# Designing a Minibinder Against Hemerythrin

The target is a hemerythrin from Massilia, a member of a protein family known for its two-iron center. The binding site spans a largely acidic helical surface and a proline-rich stretch near the end of the chain.

Target sequence: MSTHGKPKSGAAIDALELLKADHEKVKSLFREFESLCDNAEDDDERKFELVDDICYELTVHSMIEEEIFYPVLRSLIDDDQLLDEAEVEHAGARDLISQLEVMYPGDDHFDAMVTVLGEEMAHHIDKEESDLFVAARRSGIDLDNLGERLSARKDELDDDLSSPPSPVDAMEPHNGARRTPRPPNE

The starting design, a minibinder of 87 residues: MSRAAREFLRMLDPETAELARRKLEAAPRGPAEALEALELLLRIAEETRSPEVRAAAIELLKALVRFSISYNIYAKSQGLRRGGRRR

Predicted complex (target, then binder):
Amino acid sequence: MSTHGKPKSGAAIDALELLKADHEKVKSLFREFESLCDNAEDDDERKFELVDDICYELTVHSMIEEEIFYPVLRSLIDDDQLLDEAEVEHAGARDLISQLEVMYPGDDHFDAMVTVLGEEMAHHIDKEESDLFVAARRSGIDLDNLGERLSARKDELDDDLSSPPSPVDAMEPHNGARRTPRPPNE
Amino acid sequence: MSRAAREFLRMLDPETAELARRKLEAAPRGPAEALEALELLLRIAEETRSPEVRAAAIELLKALVRFSISYNIYAKSQGLRRGGRRR
């Protein structure tokens, strides 16, 4: 009955497939932005939508990596330098994203800034998939369980970002703690 | 100011702490102020030799980015932010 050679991966996408799907989505958004720039169509509304999506996807993606994926890998692989570099690259992306969040298509250097972000993320993604994902697969970790944790956290971030921003003390980090602690600050 | 922000400030020398406090208190006004705070936190994270200070700065950086994303989603839903051109 179980002689199909079929892997025992439950119904959920494993962690690496989940993260790789995010990478492909982001790369596709950057490709569409480049296409708008190359075709000389002045479609600022579409450029704005693409950049909003890029900033959103990179922010959620990098947060679940730093909150869940990277800490797990630090405990399993003896290469703190590789993970430190990944976190620095994420911090650089956050700087560019924060700048883009105060800009509009047509502003000086807007297109160039999106292009630089895309180039930096492409290099980051290639390094992550060639080095970090390979190490994760060799580690023997339960990638299906890790994928469930990543997916659950992504859903929480999606809900949080869809809520109106808090007008005061909006700097409370999300810690991912269990539910029924003390009353929330918000 | 959040508990995390207050704890972070206590880790810094007084001069840096005062500058960071002002930026963090201004950050909720909008994405431009959040960007100023973020850039200071990036410099602190890059220059510090303390892993604890670096980790705290990074957590606040992530909160600032979440705030800016949320703010702009909300502003767009209210017709206050439009693609490319002001009307």

All the structures and binding effects described here come from computational prediction, and none has been measured. Each variant makes one change to the best design so far and is compared with it.

## The binder's fourth helix

Problem: Binder Ile73 rests against target Tyr56. What does I73R do?

Solution: It comes out far ahead in the prediction and is carried forward. Arg73 still lies against Tyr56 and adds salt bridges to target Asp52 and Asp53. Arginine probably suits this spot because its long stem can cover the ring while its positive tip reaches the acids.

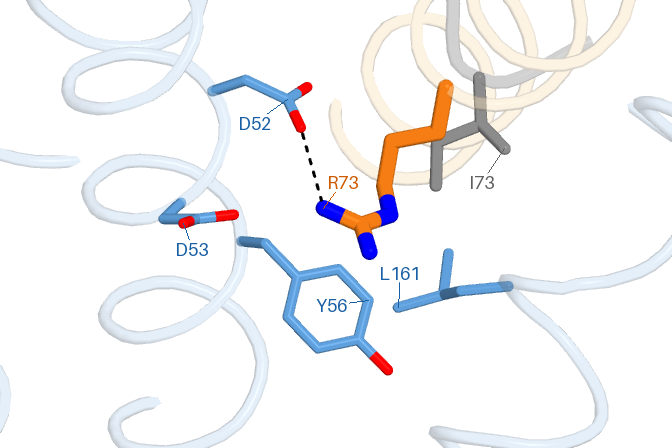
I73R beside target Asp52, Asp53 and Tyr56, with the old side chain in gray, the new one in orange and target residues in blue. Dashes in these pictures mark polar contacts in a single prediction; the description keeps to bonds found in a majority of the models.

Problem: Binder Arg66 leans on target Met63. How does R66S fare?

Solution: The change is predicted to be harmful, so arginine stays. Ser66 only grazes target Thr59, Met63 and Leu161. The binder shifts, and its Ser70 loses a hydrogen bond to the backbone of target Ser163, a rearrangement that may account for the setback.

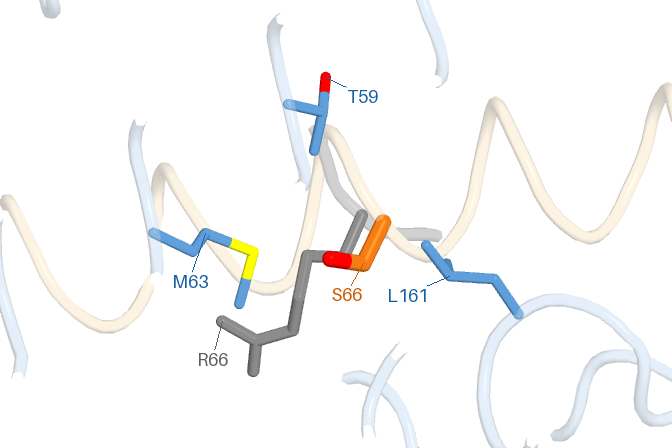
R66S with target Thr59, Met63 and Leu161.

Problem: The ring of binder Phe67 sits against target Pro165. What happens with F67Y?

Solution: The prediction is about level, and Phe67 is retained. Tyr67 touches Pro165 and also reaches target Pro167 and Val168. Either aromatic ring seems to serve, and the extra reach brings no clear benefit.

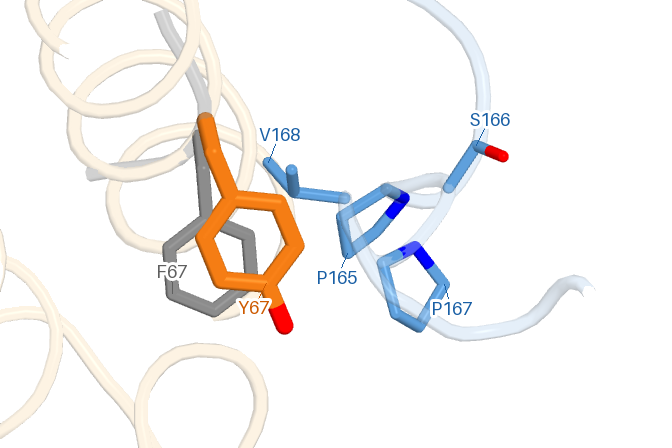
F67Y with target Pro165, Pro167 and Val168.

## Along the target's helices

Problem: Leu42, on the binder's third helix, just brushes target Asp95. What is the effect of L42K?

Solution: This variant comes out ahead in the prediction and becomes the best design so far. Lys42 forms a salt bridge with Asp95, and binder Leu61 settles against target Arg94. The likely gain is a positive partner for an acid that leucine cannot complement.

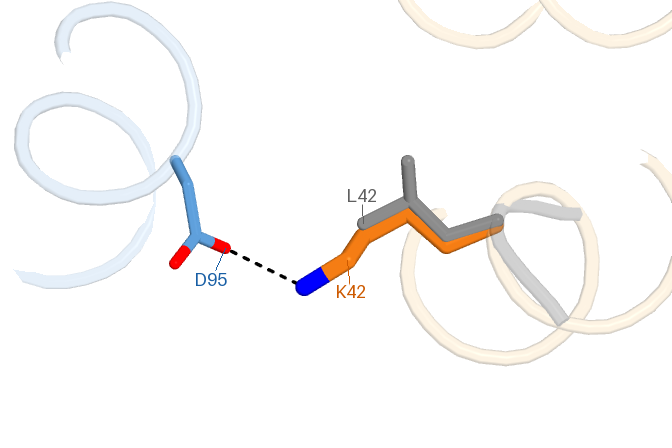
L42K with target Asp95.

Problem: With Lys42 in place, binder Arg66 still contacts target Met63. Where does R66A land?

Solution: It is predicted to be harmless but offers no advantage, and is not kept. Ala66 makes only glancing contact with target Leu161. A long, charged side chain thus appears dispensable here, and small size alone cannot explain the serine result.

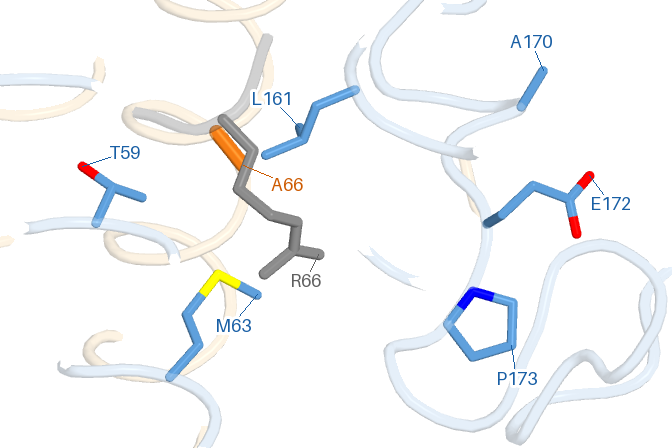
R66A with target Thr59, Met63, Leu161 and Glu172.

Problem: Binder Arg73 now pairs with target Asp53 and lies along Tyr56. How does R73Y compare?

Solution: It falls far behind in the prediction, and Arg73 remains. Tyr73 contacts target Tyr56 and Ser162 but cannot form a salt bridge. Isoleucine, tyrosine and arginine all touch Tyr56, which suggests that charge is what sets arginine apart.

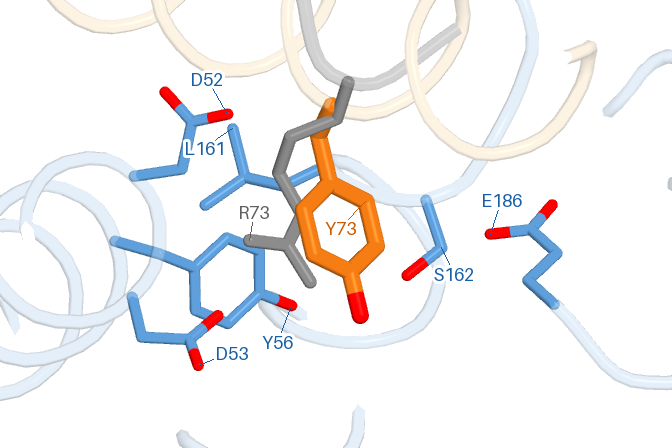
R73Y with target Asp52, Asp53, Tyr56 and Ser162.

## The binder's first helix

Problem: Binder Arg3 has no consistent partner on the target. Does R3M make a difference?

Solution: The prediction hardly moves, so the change is left out. Met3 skims target Glu172, probably too lightly to matter.

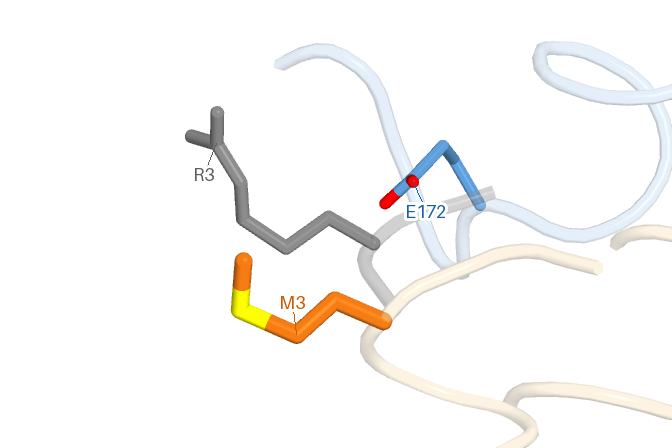
R3M with target Glu172.

Problem: Binder Arg10 also lacks a lasting target contact. What follows from reversing its charge with R10E?

Solution: The reversal is predicted to be harmless, without earning a place in the design. The binder's placement shifts, but Glu10 stays clear of the target, presumably too far away for its charge to count.

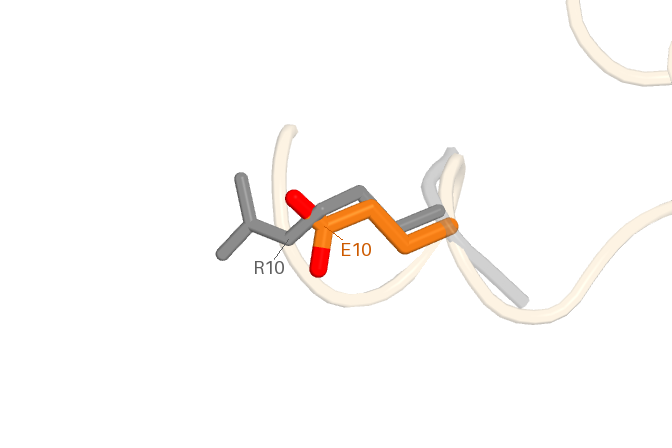
R10E, with no target residue close enough to be drawn.

## Around the target's Pro165 and Glu66

Problem: Binder Tyr71 touches target Pro165 in the starting design but has no steady contact in the best design so far. What does Y71M bring?

Solution: The predicted harm is large, and tyrosine stays. Met71 does meet Pro165, but the binder moves: its Lys76 loses a salt bridge to target Asp52, and its Ser68 leaves target Glu101, while its Arg82 gains contacts with Glu101 and Tyr104. Tyrosine may help position the helix, though its own contacts do not explain the result.

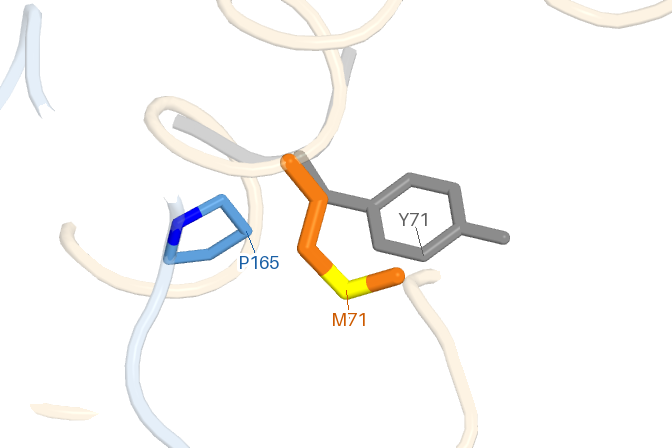
Y71M with target Pro165.

Problem: Binder Lys62 forms a salt bridge with target Glu66 and lies against the similarly charged target Arg94. How does K62W turn out?

Solution: The variant comes out far behind in the prediction and is dropped. Trp62 touches target Thr59, Ser62, Met63, Glu66 and Arg94, and hydrogen-bonds to Glu66. However, the salt bridge is gone, as is the one between binder Arg81 and target Asp52. Broader packing apparently cannot replace those charge pairs.

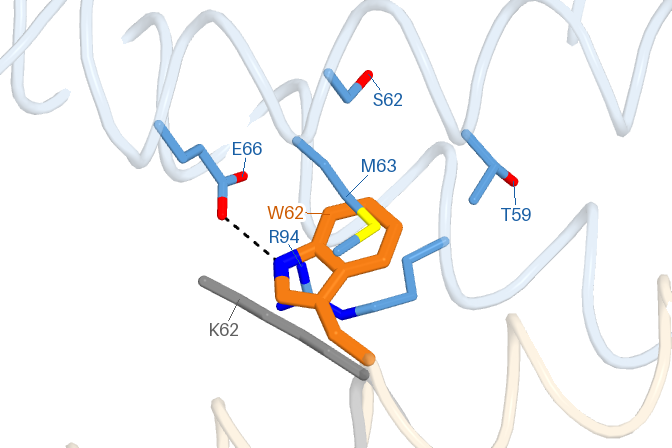
K62W with target Thr59, Ser62, Met63, Glu66 and Arg94.

## Beside the target's tail

Problem: Back on the first helix, binder Arg3 remains without a regular target contact. What about R3V?

Solution: The two designs are roughly tied in the prediction, and Arg3 is kept. Val3 finds no partner either. Together with the methionine variant, this suggests that the position contributes little to the interface.

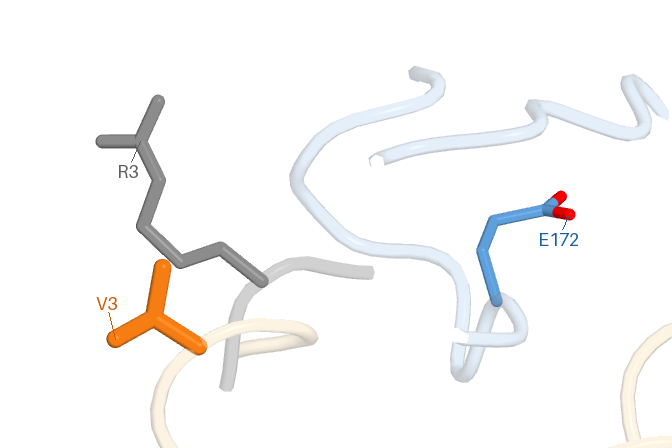
R3V with target Glu172.

Problem: Binder Phe67 continues to rest on target Pro165. What does F67I do?

Solution: It is predicted to be very harmful, so Phe67 stays. Ile67 holds no steady contact with the target, and the binder changes position. Since tyrosine is tolerated, the likely requirement is a flat aromatic face, which stacks well against a proline ring.

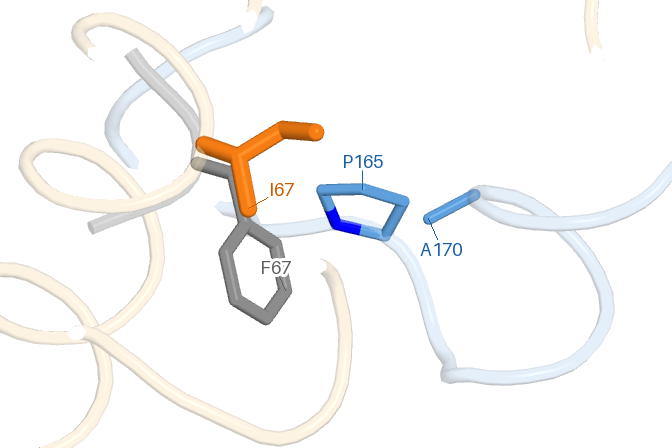
F67I with target Pro165 and Ala170.

## The target helix carrying Asp95 and Ser98

Problem: Leu38, on the binder's third helix, contacts target Ser98. How does L38Y fare?

Solution: The change is predicted to be helpful and is carried forward. Tyr38 spreads across target Arg94, Asp95 and Ser98, and hydrogen-bonds to both the side chain and backbone of Asp95. Binder Lys42 also gains packing against Asp95, and binder Val65 against Ser98. A broad ring with a hydroxyl probably fits this polar surface better than leucine does.

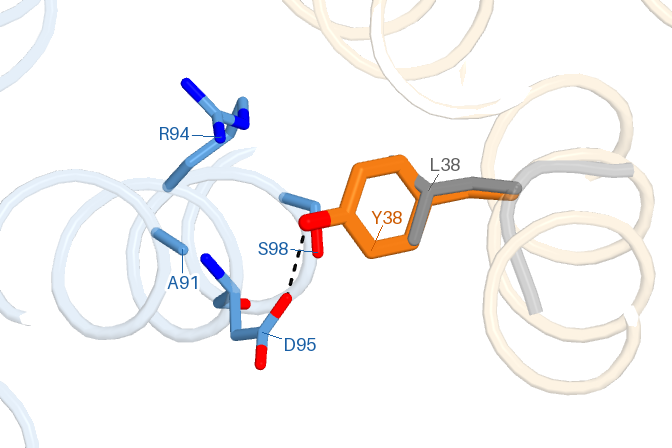
L38Y with target Arg94, Asp95 and Ser98.

## The binder's fourth helix and the loop beyond it

Problem: Binder Arg66 now touches target Met63 and Leu161 and hydrogen-bonds to the backbone of target Glu172. What comes of R66V?

Solution: Valine draws about level in the prediction and is not adopted. It keeps the Met63 and Leu161 contacts, while the Glu172 bond disappears, along with the bond from binder Ser70 to target Ser163. Losing the latter is therefore unlikely to be the whole explanation for the earlier serine result.

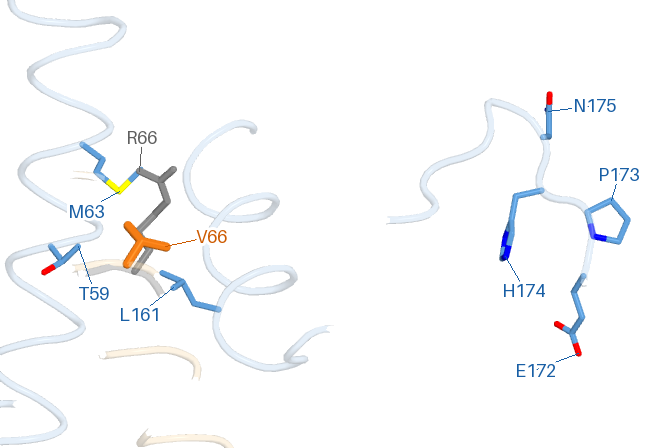
R66V with target Met63, Leu161 and Glu172.

Problem: Binder Arg82, in a loop, lightly touches target Glu45, Phe48 and Tyr104. What is the effect of R82K?

Solution: The predicted effect is neutral, and Arg82 remains. Lys82 brushes the same residues, so this loose contact seems to accept either positive side chain.

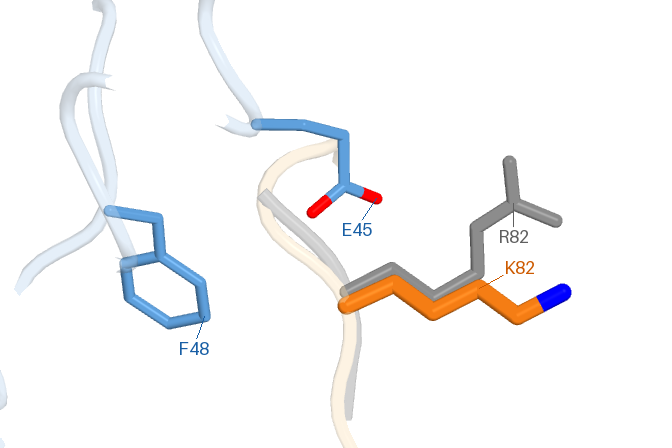
R82K with target Glu45 and Phe48.

Problem: Binder Arg66 retains its contacts with target Met63, Leu161 and the Glu172 backbone. How does R66T compare?

Solution: Threonine is predicted to be harmless, with no gain to carry forward. Thr66 sits against Met63 and Leu161 without the Glu172 bond, again suggesting that the bond is optional. Because alanine, valine and threonine are all tolerated, the contacts at this position leave serine's penalty unexplained.

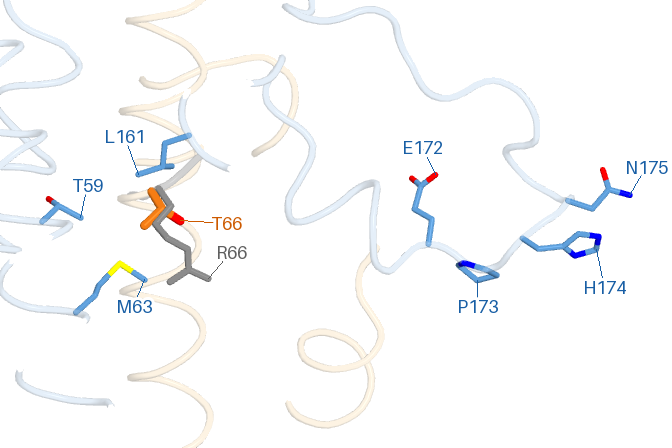
R66T with target Met63, Leu161 and Glu172.

Problem: Binder Leu60 makes faint contact with target Met171. What happens with L60K?

Solution: It comes out behind in the prediction, and leucine stays. Lys60 hydrogen-bonds to the Met171 backbone, and binder Ala27 meets target Pro167. These added contacts do not explain the loss, although leucine may be the better support for the binder's own fold.

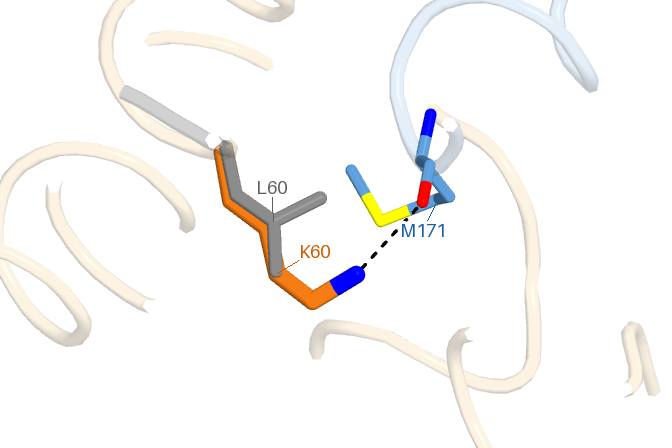
L60K with target Met171.

## The whole interface

The best design overall is I73R+L42K+L38Y. It comes out far ahead of the starting design in the prediction, and its interface is modelled with confidence.

Final sequence: MSRAAREFLRMLDPETAELARRKLEAAPRGPAEALEAYELLKRIAEETRSPEVRAAAIELLKALVRFSISYNRYAKSQGLRRGGRRR

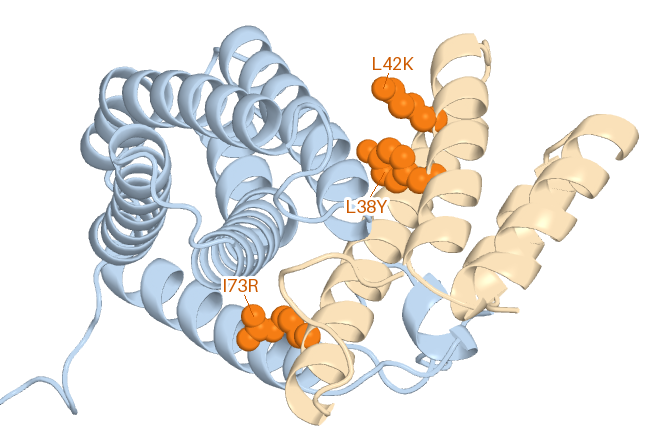
The complete complex, with the target in pale blue, the binder in pale orange and the side chains of I73R+L42K+L38Y as orange spheres.

## What this target wants from a binder

The predictions favor positive side chains placed directly beside the target's acids: binder Lys42 at Asp95, Lys62 at Glu66, and Arg73 near Asp52 and Asp53. The Arg73 salt bridges vary between models, and the final one shows only packing against target Tyr56, so the preference for arginine is clearer than its cause. Binder Lys76 and Arg81 also pair with target Asp52, and binder Asn72 hydrogen-bonds to target Glu101, though no variant tests these positions.

The predictions also favor aromatic rings at particular binder positions: tyrosine at 38 to pack and hydrogen-bond around target Asp95, phenylalanine or tyrosine at 67 against target Pro165, and tyrosine at 71, possibly for positioning. Binder positions 3, 10 and 82 tolerate the changes tried, as does 66 with the exception of serine.

The changes to avoid, according to the predictions, are trading the charge at 62 or 73 for an aromatic ring, replacing the ring at 67 or 71 with a nonaromatic side chain, and putting lysine at 60 or serine at 66. Several of these add contacts and still fall behind, so the models appear to reward matching the local chemistry more than simply touching more of the target.